# Side-chain substitutions in a minibinder against a Neisseria M48 metallopeptidase

Target, an M48 family metallopeptidase from Neisseria sp. 3986: MKQLPYTLSDGLSITLLLSPRARKHIILRPNDTRSLRISHPPHLSPPALLRWLRANEPALRQALSRTPPPQERPSEIYYLGRKLPLHTHTAPDVHITGDAVYLPETDYQSRQTALIQHLYRQAEAVLLPQLNRHARTLDLYPASISLSRASTFWGVCRPSGIKLNWRLIGAPEWVSDYVCIHELCHLLHPNHSAQFWAEVTRHTPHRETAKAWLRRQGRFLFLPQPALNVTW

Starting minibinder, 76 residues: MSDEFDSPFDPVEGQLDPLQRALFQELKREAQREYDRLVAAGEDSDAVFERLLEELDRAFPEYKKDVRIPFPDDLR

This is the structural model for those sequences.
Amino acid sequence: MKQLPYTLSDGLSITLLLSPRARKHIILRPNDTRSLRISHPPHLSPPALLRWLRANEPALRQALSRTPPPQERPSEIYYLGRKLPLHTHTAPDVHITGDAVYLPETDYQSRQTALIQHLYRQAEAVLLPQLNRHARTLDLYPASISLSRASTFWGVCRPSGIKLNWRLIGAPEWVSDYVCIHELCHLLHPNHSAQFWAEVTRHTPHRETAKAWLRRQGRFLFLPQPALNVTW
Amino acid sequence: MSDEFDSPFDPVEGQLDPLQRALFQELKREAQREYDRLVAAGEDSDAVFERLLEELDRAFPEYKKDVRIPFPDDLR
């Protein structure tokens, strides 16, 4: 990796660690408080790189300020729209009550794995029957139903079936109802056309409120992942 | 027009700042274009979708940490 000393406009000296592996972007990564990793297109000339650096100092400063924070361990989680505190107990399994989540007295990685596995099983037991009930009510039958572990959608409808993000187990029932109805309406209207939205509105009043809830609270449905190589 | 990678309620919205979100949305549009091209070429639509979805899912944690800037054509 090639190193390049670089001085910002205020006299701050930093080190740039250059990699010619990017295709369409210049990618800035923090390395430490005085250095950045820069991936750039392989044919970018040194003069062009220097012009870019001079023109983009705010981006360099933004990247320097993004030193990764320590991983946080939340003291509560969402379950069916309610924030429940996490406690430990002497039993070996995860137990969820109306007012708390009880985790085994094990190391953090083991109990976090147990929590995620338990919530996934709860998602299977709660979300998939919920989707089936809506399918029956709307008389719309996907080829299959299943959960997804993806991070980038709440639900998806494909010819092969409907998948729901398992993390919806943390959402209020009326939010998950909306996602179910949204995906079922794709069996009639594959795109987000006016006809699609008219169909959704016929079956639920919650389009805007569910969207708002997921916009505000959806990030909290994503739990810290256990260490590498955890299978679930 | 297909919109397999477009979502009106987006899990990433609260997890990325506006610039990161805009760049990730462009990545999703690129995935949609690649999906359309491969399916038109006769590849299995579910297999293409799953492959492109995995690529998006691997990229998402990187967008939380990285500052990504499109390379401007006028600097070539």

The modelled site had three parts. The binder's N-terminal loop lay along an aromatic-rich surface around target W154 and H182. Its second helix crossed the target segment from A150 to K163, and a short C-terminal strand paired with the target strand bearing I26 and L28.

Every structure and binding outcome described here was predicted by computation, not measured. Each variant was compared with the parent sequence, the best design up to that point.

1. D17->N + S45->L gave a large predicted loss. In the parent sequence, binder D17 formed a salt bridge with target R66, and binder S45, in the second helix, hydrogen-bonded to target R158. The substitutions removed a charge and a hydroxyl, but the variant could not be placed reliably, so the cause remained unresolved.

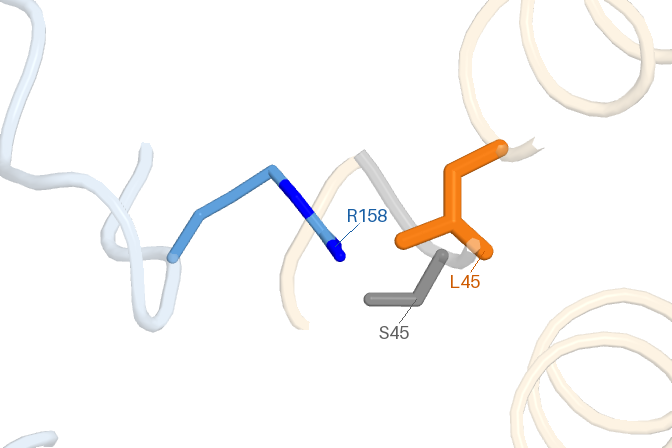
S45->L near target R158, with the variant overlaid on the parent pose (old side chain gray, new orange, target blue). The close-ups each come from a single predicted structure, whose polar contacts are dashed; the text follows the consensus of the predictions, so the two can differ.

2. P11->F + S45->A was predicted to be strongly deleterious. Binder P11, in the N-terminal loop, had rested against target T152, F153, W154 and F222. No dependable binding mode emerged, and either the bulkier ring or the missing serine hydroxyl could have been responsible.

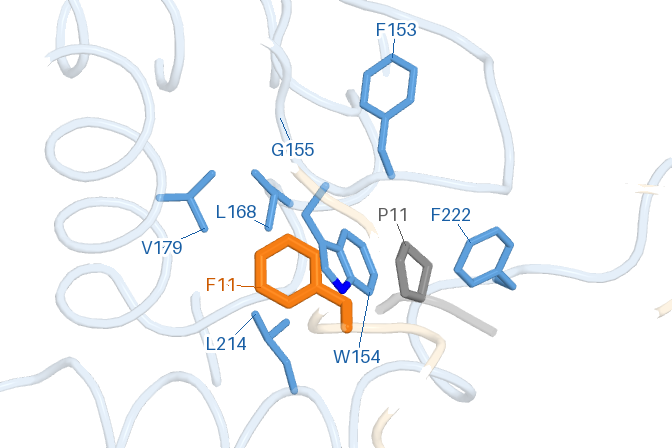
P11->F overlaid on the parent pose, among target residues including F153, W154 and F222.

3. P11->E underperformed in silico. The glutamate left the aromatic patch for target K211, L214 and R215, the binder shifted, and binder D3 lost its hydrogen bonds to target H192. A flexible, charged side chain probably suited the patch less well than proline's compact, nonpolar ring.

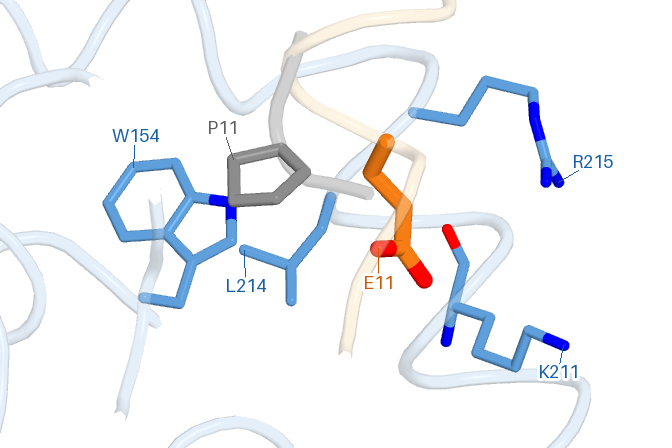
P11->E near target W154, K211, L214 and R215, with the parent overlaid on the new pose.

4. P8->M + P11->L produced a predicted loss. Binder P8 had contacted target H182, H192 and W197, whereas methionine met target F153 and V156 in a shifted pose. Leucine kept only target W154 of the former partners at position 11. Hydrophobicity apparently could not replace the prolines' shape, although neither substitution was isolated.

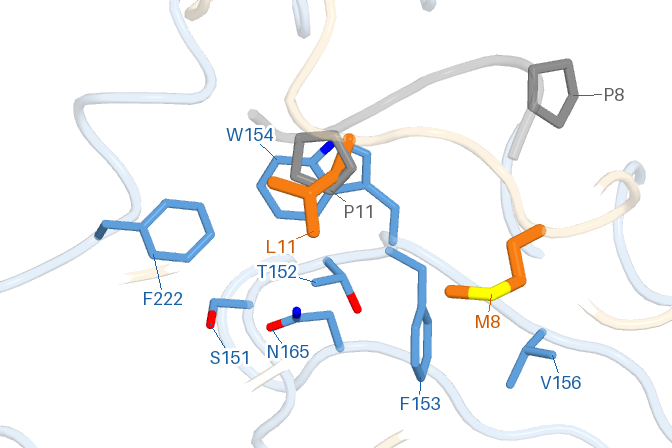
P8->M + P11->L with target residues including F153, W154 and V156.

5. F9->M + P11->D was predicted to be deleterious. Binder F9 had nestled among target W154, Y178, V179, H182 and L214, of which methionine retained only Y178 and H182. The aspartate found no stable partner, and the binder moved. Both substitutions plausibly reduced nonpolar burial.

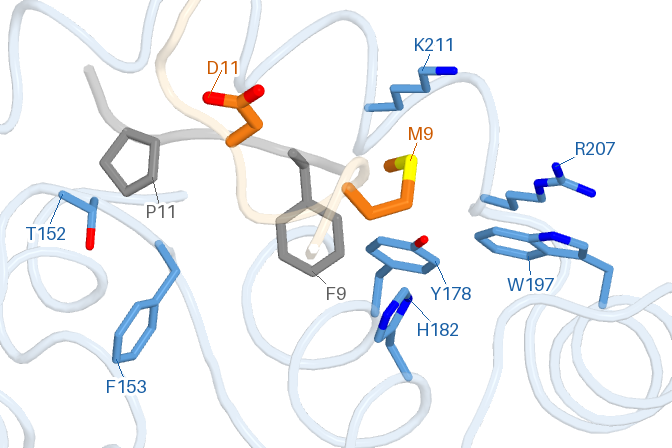
F9->M + P11->D with target residues including F153, Y178 and H182.

6. K65->A was predicted to be neutral. This lysine, at the end of the binder's second helix, only grazed target P30 and R66, and alanine settled against P30. The long side chain seemed to contribute little in this parent sequence.

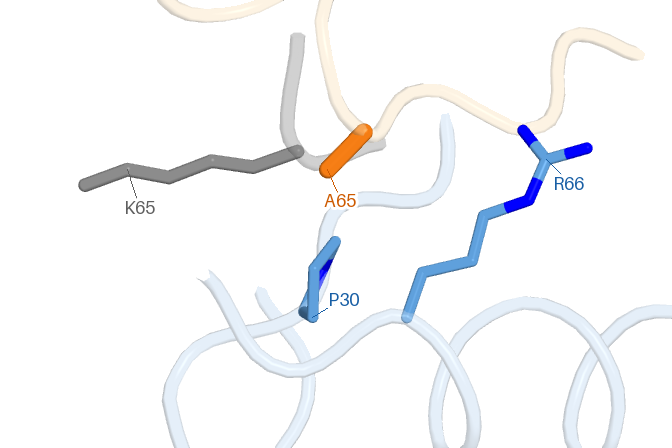
K65->A near target P30 and R66, with the parent overlaid on the new pose.

7. S2->Q + G14->W underperformed in silico. Binder position 2 stayed at the fringe of target N191, while tryptophan merely brushed target W154, L214 and R215. The pose changed, and binder P8 left target H182 and W197. Replacing a flexible glycine may have distorted the loop without burying the new ring.

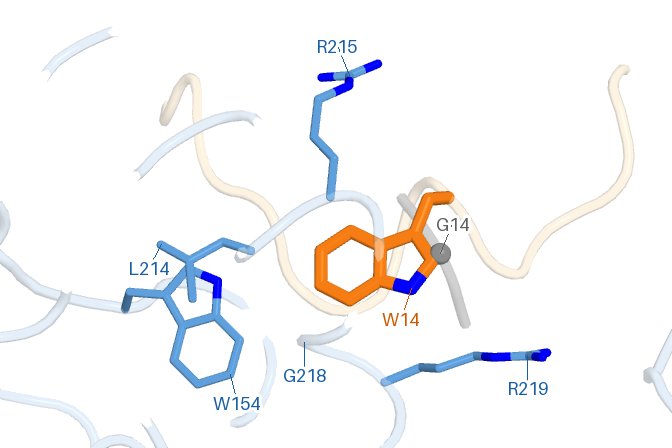
G14->W near target W154, L214 and R215, with the parent overlaid on the new pose.

8. S7->Q led to a predicted loss. The loop serine had no persistent partner, and glutamine reached target F153. However, binder E13 lost its packing against target R215, and binder E30 its salt bridge to target K24. Such distant losses may have outweighed the added contact.

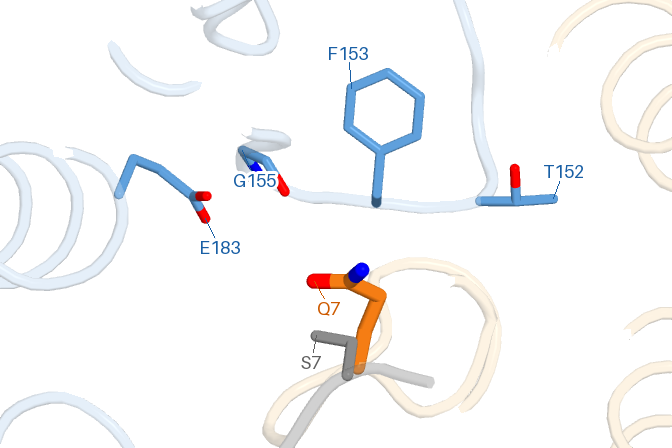
S7->Q with target T152, F153, G155 and E183.

9. D66->N made no appreciable difference in silico. Binder D66, just before the strand, had contacted target I27 and formed a salt bridge with target R29. Asparagine kept only packing against R29, suggesting that the charge was dispensable here.

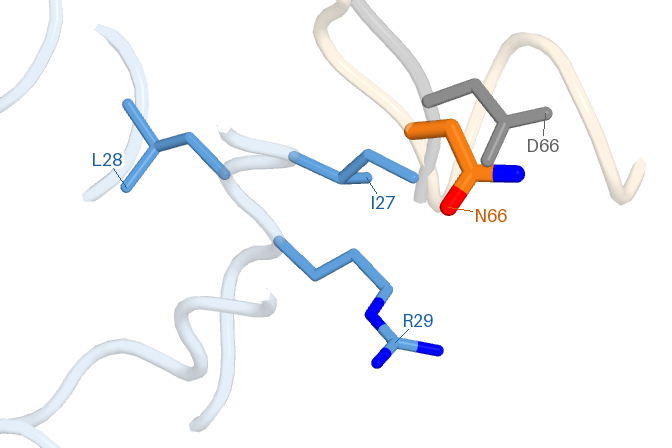
D66->N near target I27, L28 and R29, with the parent overlaid on the new pose.

10. P61->V gave a predicted gain and was carried forward. Neither residue engaged the target steadily, and binder D3 lost contacts with target N191 and H192, so the interface did not explain the result. Removing a proline may have let the second helix adopt a better geometry.

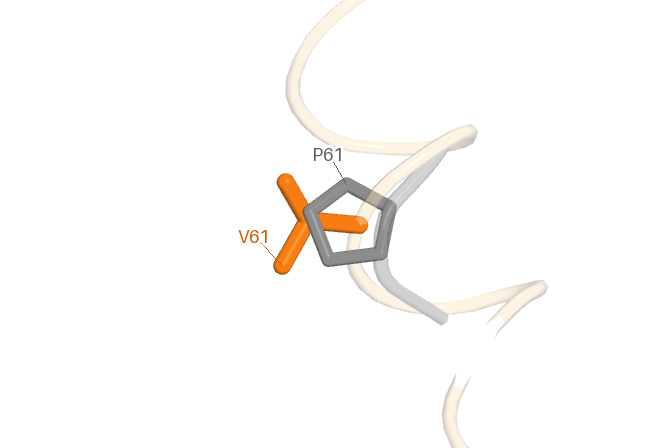
P61->V, with no target residue close enough to be drawn.

11. K65->A, now alongside V61, was predicted to be neutral. The lysine's marginal contact with target R66 gave way to a hydrogen bond from the alanine backbone, an interaction that needs no long side chain. The parent sequence kept its lysine.

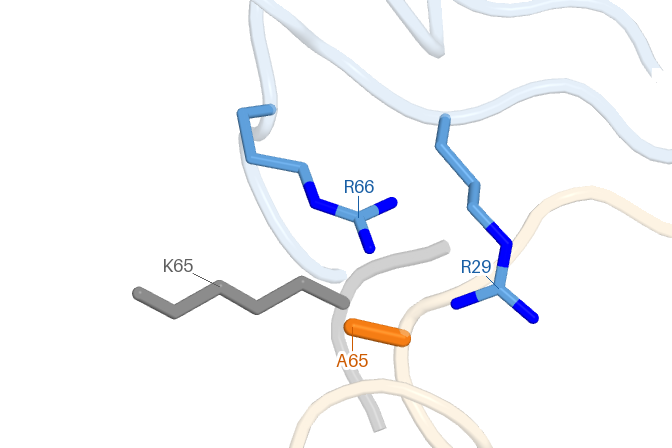
K65->A with target R29 and R66.

12. E26->Q + F49->G outperformed the parent sequence in silico, and both substitutions were retained. Binder position 26, in the first helix, had no lasting target contact before or after. In the second helix, binder F49 had lain against target V156 and R158, whereas glycine scarcely reached R158. Binder Y35 and S45 lost hydrogen bonds to that arginine, while binder D3 regained target N191 and H192. Removing the ring may have let the binder settle differently, but neither substitution was tested alone.

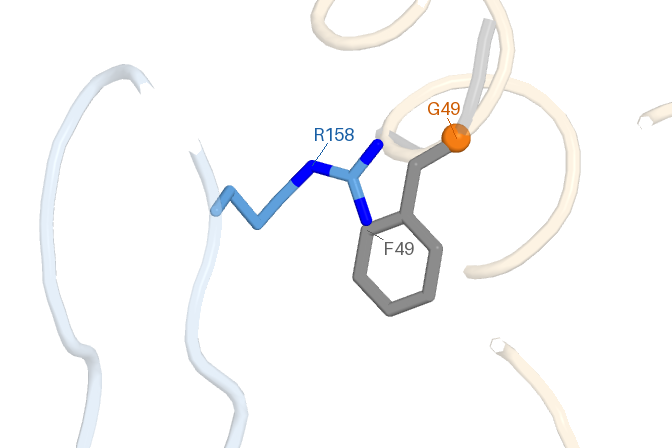
F49->G near target R158, with the parent overlaid on the new pose.

13. P11->E caused a large predicted loss in the new parent sequence. Glutamate exchanged target T152, F153, W154 and F222 for L214 alone, and binder P8 parted from target W197. As in variant 3, the proline appeared both to cover the aromatic patch and to organize the surrounding loop.

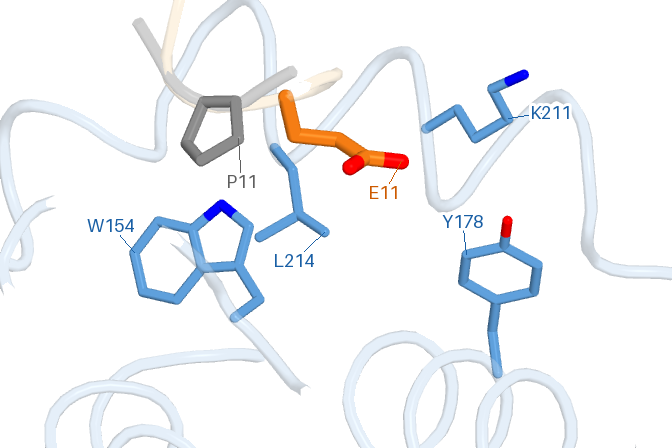
P11->E near target W154, Y178, K211 and L214, with the parent overlaid on the new pose.

14. D46->E was predicted to be strongly deleterious. Binder D46, in the second helix, had formed a salt bridge with target R158, contacted target P159 and hydrogen-bonded to target S160. Glutamate kept the hydrogen bonds and touched R158, but lost the salt bridge and the P159 contact. The extra methylene probably fitted this target loop poorly, despite the conserved charge.

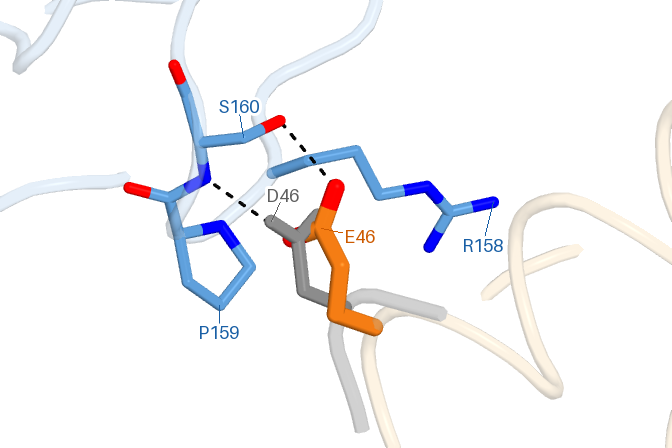
D46->E with target R158, P159 and S160.

15. P11->E + K65->A underperformed by a wide margin in silico. Glutamate again abandoned the aromatic patch for target L214. Binder K65 had by now come to lie along target P30, R66, T67 and P68, whereas alanine only skimmed target L28. P11->E alone had sufficed for a large loss, so the alanine's share was unclear.

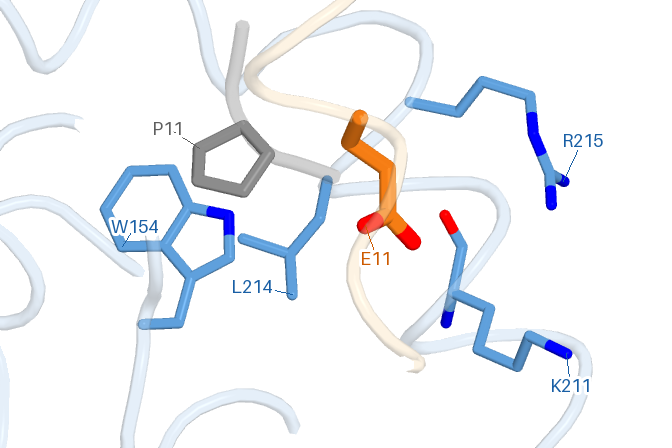
P11->E near target W154, K211, L214 and R215, with the parent overlaid on the new pose.

16. D46->E + G49->F resulted in a predicted loss. The restored phenylalanine met target V156 and R158, and this time glutamate formed the salt bridge with R158, though it still missed target P159. Binder D3 lost its hydrogen bonds to target H192. The penalty was smaller than for D46->E alone, suggesting that these positions, a helical turn apart, influenced each other.

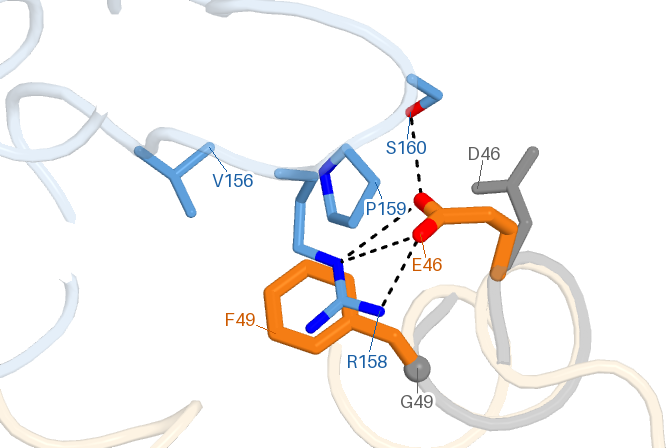
D46->E + G49->F near target V156, R158, P159 and S160, with the parent overlaid on the new pose.

17. K65->A + F71->L was predicted to be deleterious. Just beyond the binder's strand, leucine preserved the backbone hydrogen bond to target K24 and contact with target I26 and P41, but lost target H25, L44 and W52. Alanine made only glancing contacts. Both smaller side chains covered less of the target, and either could have contributed.

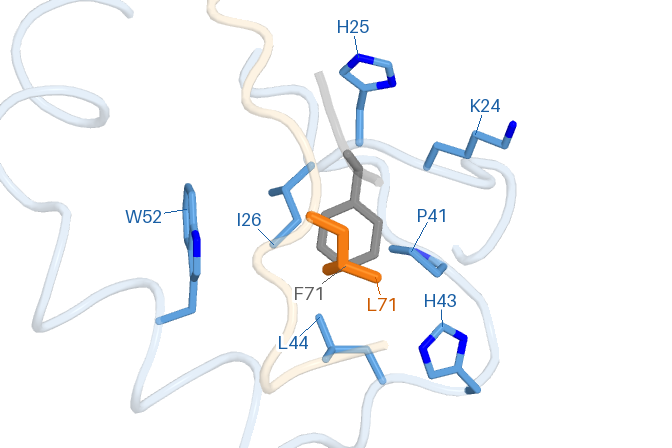
F71->L with target residues including I26, P41, L44 and W52.

18. K65->A alone produced a large predicted loss. Alanine held none of the lysine's contacts with target P30, R66, T67 and P68, and binder L19 separated from target R21, A22 and I27. The contrast with variants 6 and 11 suggested that the lysine mattered only once it was closely packed. This substitution could also account for the loss in variant 17, leaving no clear case against F71->L.

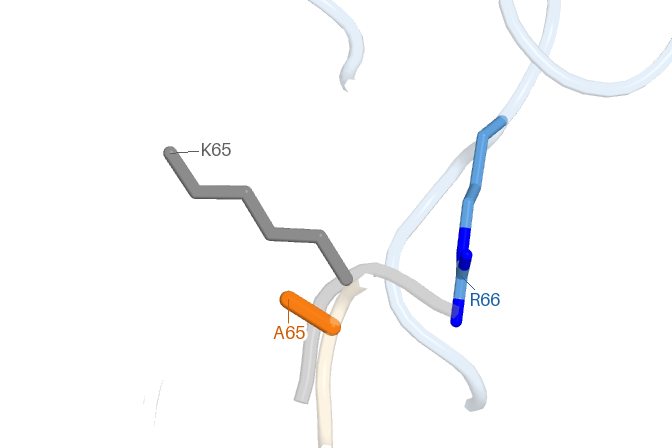
K65->A near target R66, with the parent overlaid on the new pose.

The best design was variant 12, which carried E26->Q + F49->G + P61->V and far outperformed the starting minibinder in silico.

Final sequence: MSDEFDSPFDPVEGQLDPLQRALFQQLKREAQREYDRLVAAGEDSDAVGERLLEELDRAFVEYKKDVRIPFPDDLR

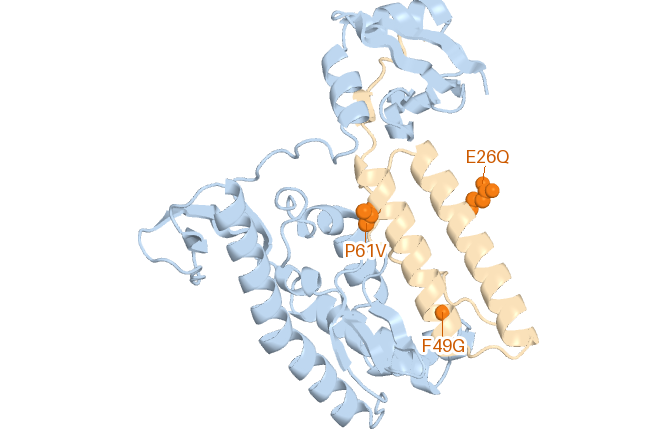
The final complex, with the target pale blue, the binder pale orange and the substitutions E26->Q + F49->G + P61->V as orange spheres.

The predictions favored a binder that engaged all three parts of the site. In the N-terminal loop, they favored prolines at 8 and 11 and an aromatic F9 against the target surface around W154 and H182, with the firmest evidence for P11. In the second helix, they favored a short acidic side chain at 46 for target R158 and S160, valine over proline at 61, and glycine at 49 together with glutamine at 26 in the first helix. Lysine was preferred at 65 once it lay along target P30 and R66 to P68.

At the C-terminal end, binder V67, I69 and F71 combined backbone pairing with nonpolar packing, although their side-chain requirements were not isolated. The predictions argued against an acidic residue at binder position 11, a longer acid at 46 and added bulk in the N-terminal loop. They also warned against assuming that a substitution neutral in one parent sequence would stay neutral in the next.